# Side-chain changes in a nanobody against a Gilvibacter winged helix-turn-helix protein

A glutamate stands out on a target helix otherwise rich in small alanines, offering a negative charge beside a patch suited to nonpolar packing. The target is a winged helix-turn-helix domain-containing protein from Gilvibacter, possibly a single domain of it, and the binder is a 123-residue nanobody (VHH). Every structure and effect described here is predicted, and no binding measurements are involved.

Target sequence: MSLEIKSRIWIEKDGQTLLGHGRVQLLAAIEATGSLSAAAKSISLSYKKAWRLLDEMNTTAATPLVVTSVGGKDGGGAQLTEAGTQIVASFNHIRSECDKLLDQLSKQLPPA

Starting nanobody: QVQLVESGGGLAQAGGSLRLSCAASGRISSNYVMAWFRQPPGKEREFVAAGRPSSGFTYYADSVKGRFTISRDNAKNTVYLQMNSLKPEDTAVYYCAAGRGGRWRDESAYDYWGQGTQVTVSS

Structure prediction before any mutation:
């Protein structure tokens, strides 16, 4: 008896997607690599799409989640802001708490 | 102060598996990046894998992607490297590292290093 409840979570602000799994993955990859280009490659995303998602997040958020730098040794860099780091950690924590609750509720599915 | 101690190295046959462990003897927050590097005989130390629990992301060198898996046991304050489908080219001293920031592939991102554990893969 192994019924499992599954879900997807995303965060909206004023009807626009701010964060979901894919955008959080991009932010985490930016942190790991320090570069939008390398981040996009690491998660199999085109550079153009990665840039669009970054721009959408920064426009939608109250403060920028990512800052970019020009003319670096590696062809321009990207870093998470403090807000970006915090929101990634918060999203992952919330996802984890939701998974725990859904695991508990899955046990209530009739009949075992 | 954090001390890192690797274990689980040894001799394996090509195609086999090994699991490396890295025990931390100090407070390692979820904001620390934990990484594995390796130094093949006569070569420079190179990046293998890294992860940070708070980011929910793991990052691998192309040469090990799909074969190696980094994971963490929070209860034991331990990071693992599961190495499958081993090749003679994986022969190296494997080092565990921990740090708070920077590019995960760069050694300069890491403040703490273990002493290393030898992995030898024979054909």
């Amino acid at each position: 008896m192994s019924l499992e409840i599954k879900s997807r979570i995303w965060i909206e602000k004023d009807g626009q997607t701010l964060l979901g799994h894919g955008r959080v993955q991009l932010l985490a990859a930016i942190e790991a690599t320090g570069s939008l280009s390398a981040a996009a490659k690491s998660i199999s995303l085109s550079y153009k799409k990665a840039w669009r998602l970054l721009d959408e997040m920064n426009t939608t958020a109250a403060t920028p989640l990512v800052v970019t730098s020009v003319g670096g040794k590696d062809g321009g860099g990207a870093q998470l802001t403090e807000a970006g780091t915090q929101i990634v950690a918060s999203f992952n924590h919330i996802r984890s708490e939701c998974d725990k609750l859904l695991d508990q509720l899955s046990k209530q599915l009739p009949p075992a | 102060q954090v001390q890192l101690v690797e274990s689980g190295g040894g001799l394996a046959q090509a195609g086999g598996s090994l699991r490396l462990s890295c025990a931390a003897s100090g407070r390692i927050s979820s904001n620390y990046v934990m990484a594995w590097f390796r130094q093949p005989p006569g070569k420079e130390r190179e990046f293998v894998a890294a992860g940070r629990p708070s980011s929910g992301f793991t990052y691998y060198a192309d040469s090990v992607k799909g074969r190696f898996t980094i994971s963490r046991d929070n209860a034991k304050n331990t990071v693992y490297l599961q190495m499958n489908s081993l090749k003679p080219e994986d022969t190296a001293v494997y080092y565990c590292a921990a740090g708070r920031g920077g590019r995960w592939r760069d050694e300069s991102a890491y403040d703490y290093w273990g002493q290393g554990t030898q992995v030898t893969v024979s054909s």

Residues are numbered sequentially along each chain, not by an antibody scheme. In CDR2 of the starting nanobody, R52 forms a salt bridge with the target's glutamate, E31, while S54 and S55 make backbone hydrogen bonds to target N92. Binder F57 lies against target A28, A29, A32 and I43, and Y59 against T33 and S42. In CDR3, R103 contacts target T33 and G34, and W104 rests on A32, to which it is also hydrogen-bonded backbone to backbone.

All changes are in the nanobody. Each variant is built on, and compared with, the best design so far.

## R52T/G56A

The model indicates that R52T/G56A greatly weakens the interface, leaving no reliable binding geometry. Threonine is too short and lacks the charge to replace R52's salt bridge with target E31, a likely cost. Alanine may also restrict the loop at G56, which only grazes target N92.

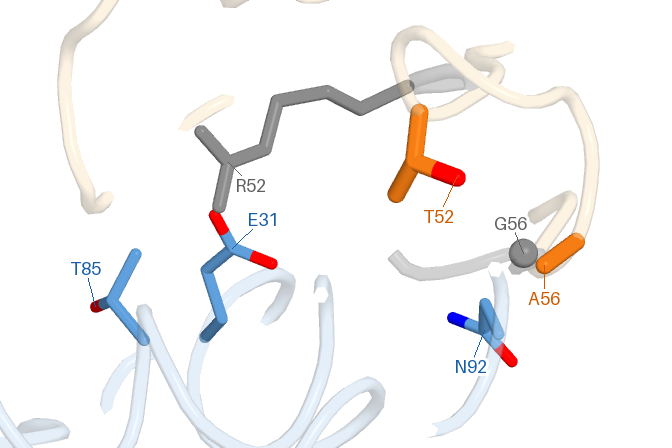
R52T/G56A near target E31, T85 and N92, with old side chains in gray, new ones in orange and target residues in blue. These views use one predicted model apiece and draw its polar contacts as dashes; a bond that most other predictions lack is treated as absent in the text.

## S54Y/S55D

The sequence containing S54Y/S55D is predicted to bind more tightly and becomes the best design so far. Both serines made backbone hydrogen bonds to target N92. Now Y54 lies across target N92, R95 and S96, and D55 meets A28. The binder also shifts, bringing its N31 against target A89, G56 into a backbone hydrogen bond with Q25, and F57 against S42. The tyrosine ring plausibly covers helix surface that serine cannot reach, though the gain belongs to the pair.

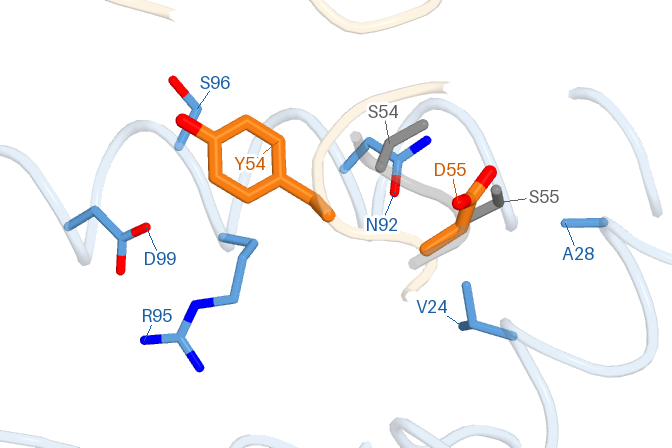
S54Y/S55D with target A28, N92, R95 and S96.

## S30I/G101D

The S30I/G101D variant is predicted to bind far worse, and the model cannot place it with confidence. Binder S30 only skims target N92 and H93, and G101 skims E31, so lost contacts explain little. An aspartate beside the target's E31 may be repelled, or the loop may need glycine's flexibility.

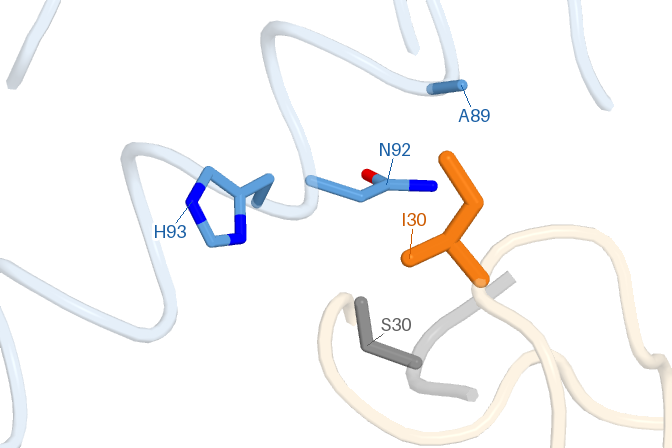
S30I beside target A89, N92 and H93.

## Y54S/F57S

With Y54S/F57S, predicted affinity falls far below that of the best design so far, and no dependable pose emerges. The changes remove the ring covering target N92, R95 and S96 and the ring covering A28, A29, A32, S42 and I43. Serines presumably leave both patches poorly filled.

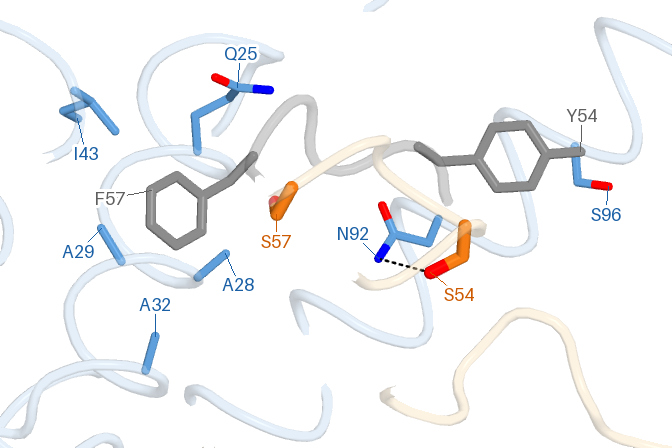
Y54S/F57S with target A28, A29, A32, I43, N92 and S96.

## Y54N/F57W

According to the model, Y54N/F57W weakens the interface severely, and the binder's placement becomes uncertain. Asparagine offers less surface to the target's N92 helix than tyrosine does. Tryptophan keeps position 57 aromatic but may be too wide for the space by target A28, A29 and I43.

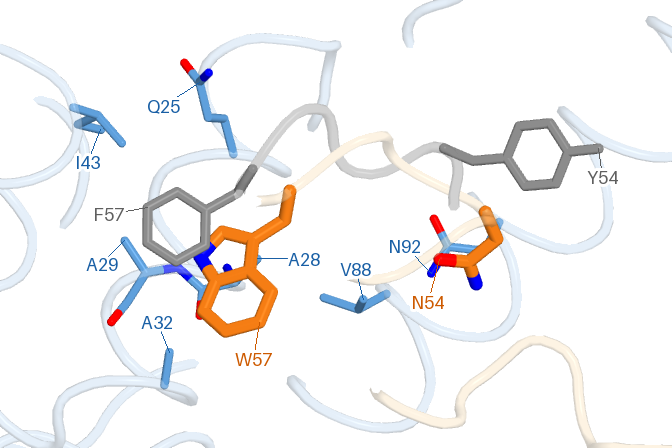
Y54N/F57W with target A28, A29, A32, I43 and N92.

## P53Y/Y54N

The sequence carrying P53Y/Y54N is expected to bind more loosely. Where P53 only brushed target N92, Y53 contacts S96 and hydrogen-bonds to D99. However, N54 retains just R95 from the patch that Y54 covered. The new ring apparently does not make up for the reduced packing at 54, or for the loss of proline's rigidity.

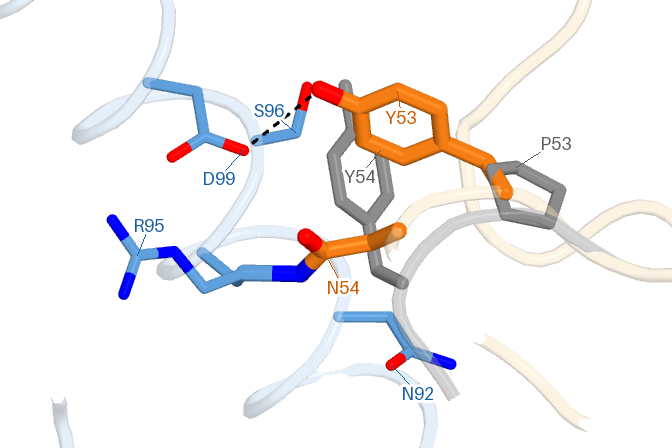
P53Y/Y54N with target N92, R95, S96 and D99.

## D55S/F57Y/R105T

The D55S/F57Y/R105T variant is predicted to bind better, and all its changes are carried forward. Y57 keeps the phenylalanine's contacts with target A28, A29 and I43, gives up A32, and hydrogen-bonds to S42. This suits a nonpolar patch with a hydroxyl at its edge and may explain the gain, although no variant isolates it.

Binder S55 leaves target A28 and only grazes N92, while T105, like the arginine before it, scarcely reaches A32. Elsewhere, Y59 gains contact with target S42, Y54 loses its packing on R95, and W104 loses A28.

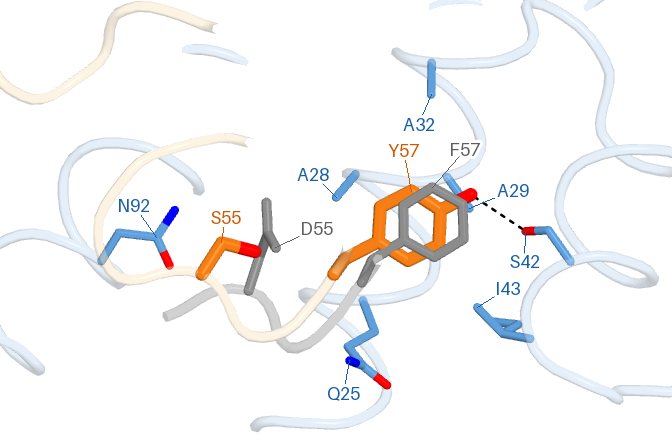
D55S and F57Y with target A28, A29, S42, I43 and N92.

## Y54S/R103W

For Y54S/R103W, computed affinity is sharply diminished, with no trustworthy pose. Serine removes the ring lying on target N92 and S96. Binder R103 rests on target T33 and hydrogen-bonds to its backbone, an arrangement that a rigid, bulky tryptophan may be unable to copy.

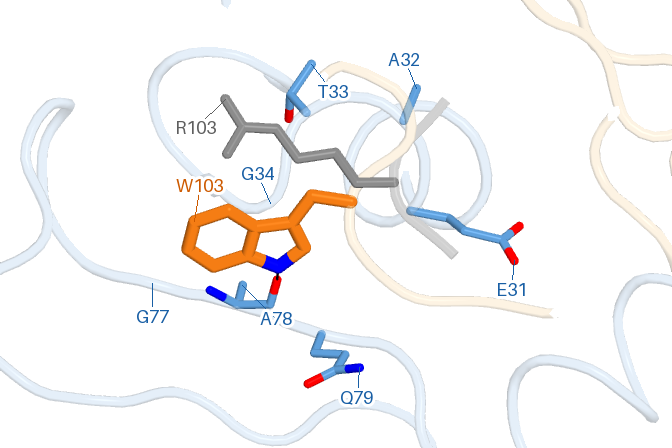
R103W with target E31, A32, T33 and G34.

## P53S/W104R

The model suggests that P53S/W104R greatly weakens the interface and leaves the pose unresolved. W104 lies on target E31 and A32, with a hydrogen bond to E31 and a backbone pairing with A32. Arginine could in principle pair with the glutamate, but it lacks the indole's broad face. P53 has little contact, so serine there may act by loosening CDR2.

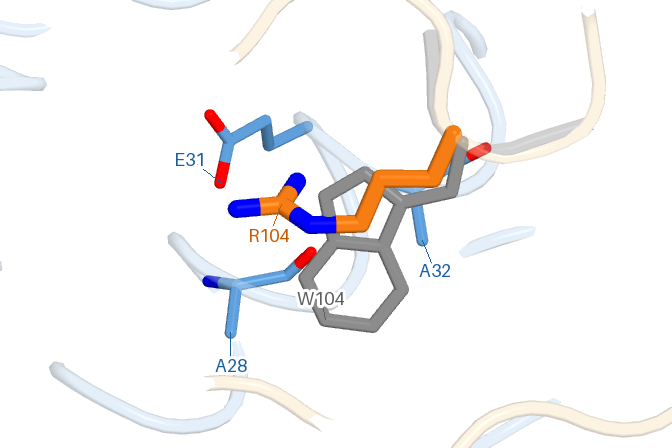
W104R beside target A28, E31 and A32.

## Y57F/R103W

The sequence containing Y57F/R103W is predicted to bind much more loosely, without a well-defined pose. Phenylalanine cannot hydrogen-bond to target S42, and tryptophan again replaces the arginine that engages T33. Earlier designs dock with F57, which casts suspicion on R103W without proving it responsible.

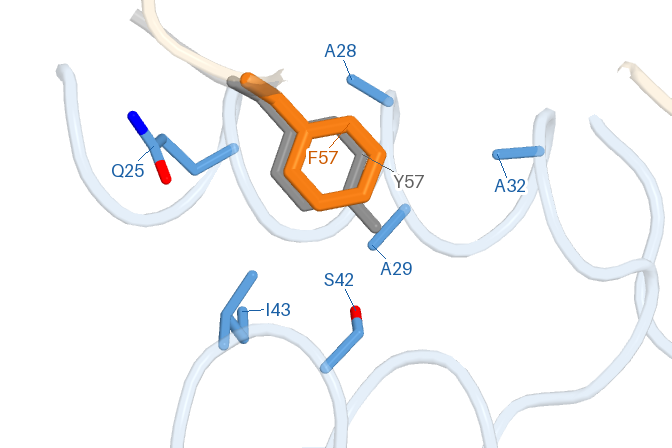
Y57F with target A28, A29, S42 and I43.

## N31V/Y54K/Y57F

The N31V/Y54K/Y57F variant is expected to bind far worse, and its position on the target is uncertain. Binder N31 has only marginal contact with target A89. The likelier costs are the missing hydroxyl at 57 and the exchange of the ring on target N92 and S96 for a flexible lysine, whose charge may be unwelcome near R95.

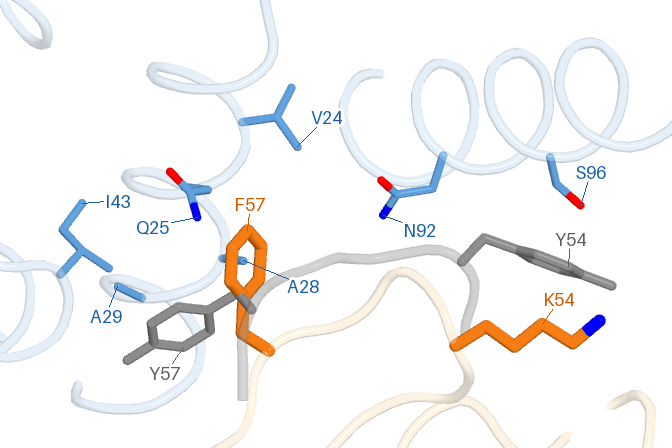
Y54K and Y57F with target A28, A29, I43, N92 and S96.

## R52N/Y57Q/T105W

Under R52N/Y57Q/T105W, predicted affinity drops steeply and no convincing complex forms. Asparagine cannot make the salt bridge to target E31. Glutamine can hydrogen-bond but seems a poor substitute for a ring against target A28, A29 and I43. The effect of added bulk at 105, which hardly meets target A32, is unclear.

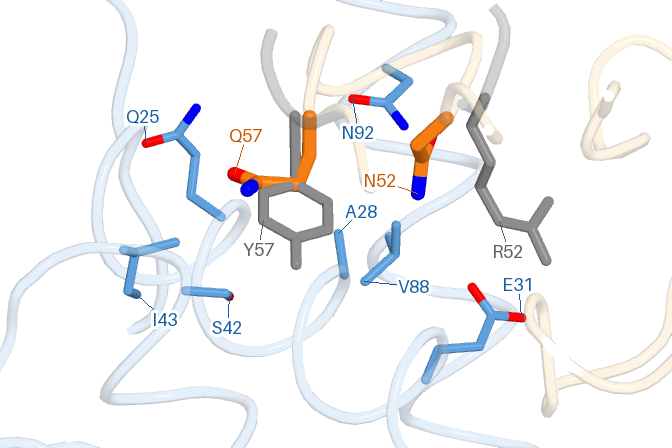
R52N and Y57Q with target A28, E31, S42 and I43.

## P53S/G102K/W104N

In the model, P53S/G102K/W104N weakens the interface drastically, leaving no reliable pose. Asparagine is probably too small to cover target E31 and A32 as W104 does, and the proline is again removed. Lysine at 102, where glycine only brushes E31, offers a complementary charge but does not rescue the combination.

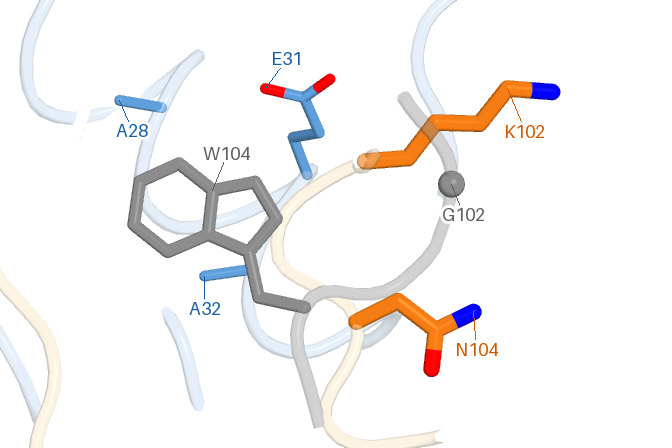
G102K and W104N with target A28, E31 and A32.

## G56L/G102Q

The sequence with G56L/G102Q is computed to bind more tightly and is the new best design so far. The glycines only grazed target Q25 and E31, respectively. L56 now lies against target R95, probably using the nonpolar stretch of that side chain. Q102 reaches target E31 and the strand residues Q79 and L80, hydrogen-bonding to the L80 backbone. Both appear to fill unused space, and their contributions cannot be separated.

Binder R52 also gains packing on target E31, and Y54 on H93. R103 trades its packing on T33 for a backbone pairing with E31, while W104 loses its hydrogen bond to E31.

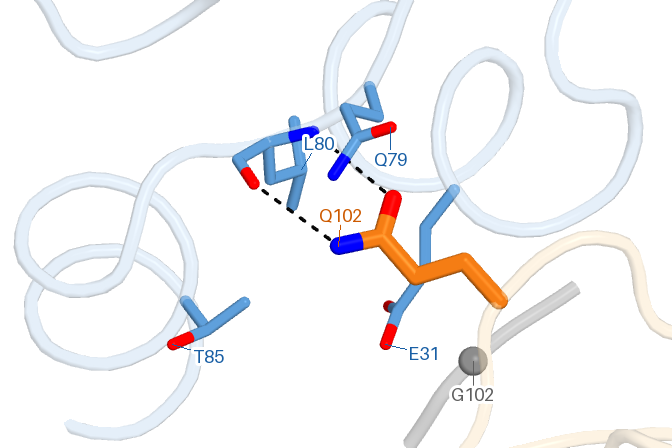
G102Q with target E31, Q79, L80 and T85.

## R52K/W104V

The R52K/W104V variant is predicted to bind far worse, and the model finds no secure placement. Lysine keeps the charge but lacks arginine's flat, multi-donor group for engaging target E31. Valine is nonpolar but covers much less of E31 and A32 than tryptophan. Either change could be responsible.

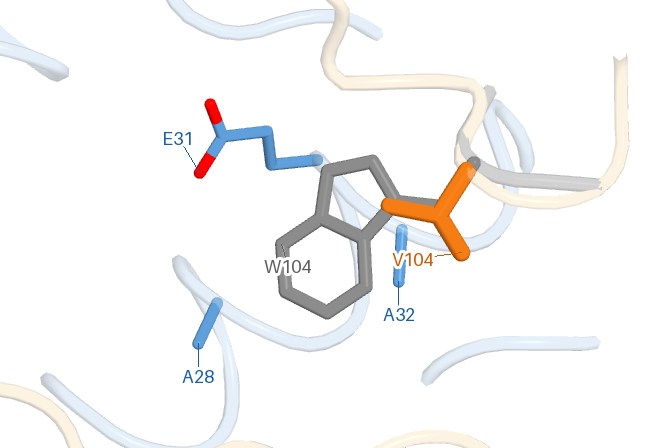
W104V beside target A28, E31 and A32.

## S55G/Y57H/R103H

With S55G/Y57H/R103H, expected affinity is greatly reduced. H57 keeps target Q25 and A28 and adds V24, but loses A29, I43 and the hydrogen bond to S42, suggesting that the smaller ring does not span the patch. H103 preserves the backbone pairing with target E31 and contacts G34, while G55, like the serine, makes little contact. The losses also spread, as binder R52 stops packing on E31 and Y54 leaves H93 and S96.

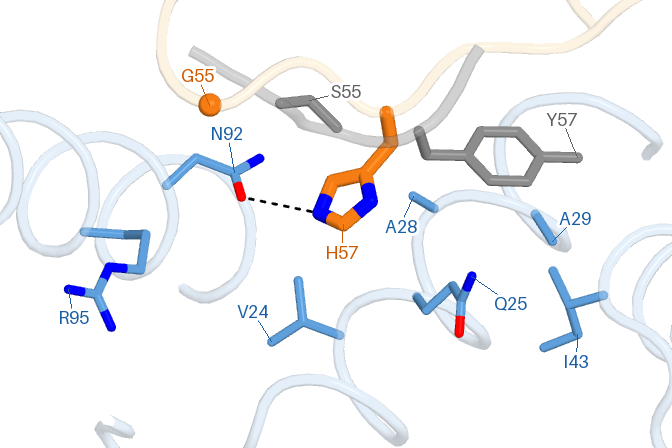
S55G and Y57H with target V24, Q25, A28, A29, I43 and N92.

## R52F/R103E

The model predicts that R52F/R103E greatly weakens the interface, with no credible pose. Phenylalanine removes the salt bridge to target E31. R103 pairs with E31 through its backbone, which glutamate could also do, but the new negative charge may be repelled there.

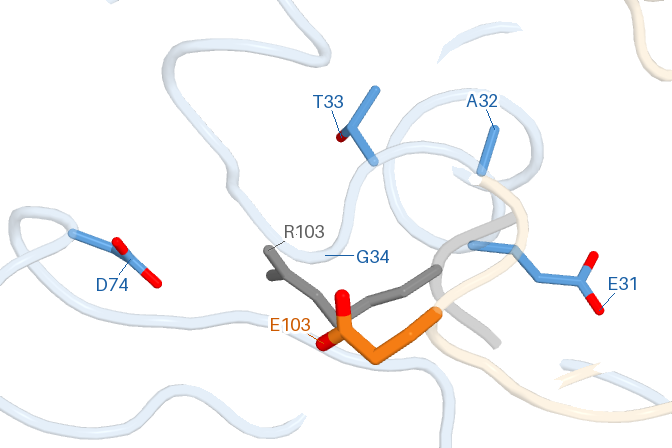
R103E with target E31, T33, G34 and D74.

## What the target wants from a binder

The best design overall carries S54Y/G56L/F57Y/G102Q/R105T, with position 55 back at serine. It is predicted to bind far better than the starting nanobody, and its modelled interface is confident.

Final nanobody: QVQLVESGGGLAQAGGSLRLSCAASGRISSNYVMAWFRQPPGKEREFVAAGRPYSLYTYYADSVKGRFTISRDNAKNTVYLQMNSLKPEDTAVYYCAAGRGQRWTDESAYDYWGQGTQVTVSS

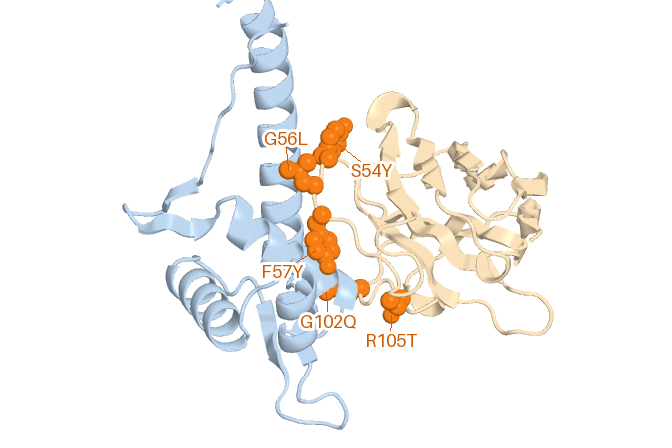
The whole final complex, with the target in pale blue, the binder in pale orange and side chains that differ from the start as orange spheres.

Because every variant combines changes, the preferences at individual positions are inferences. The predictions favor surrounding target E31 with an arginine at binder position 52 for the salt bridge, a tryptophan at 104 covering E31 and A32, and a glutamine at 102 reaching the L80 backbone. Binder R103 and W104 add backbone pairing with target E31 and A32.

On the neighboring surfaces, the predictions favor tyrosines. Y57 covers target Q25, A28, A29 and I43 and hydrogen-bonds to S42, with the unchanged Y59 alongside on A32, T33 and S42. Y54 lies along target N92, H93 and S96 and makes a backbone hydrogen bond with R95, against which the nonpolar L56 also rests.

The predictions disfavor combinations that replace R52 or R103, shrink W104, remove the ring at 54, or put a smaller or much wider side chain at 57. Replacing P53 or adding acidic residues near target E31 also appears only in poorer variants.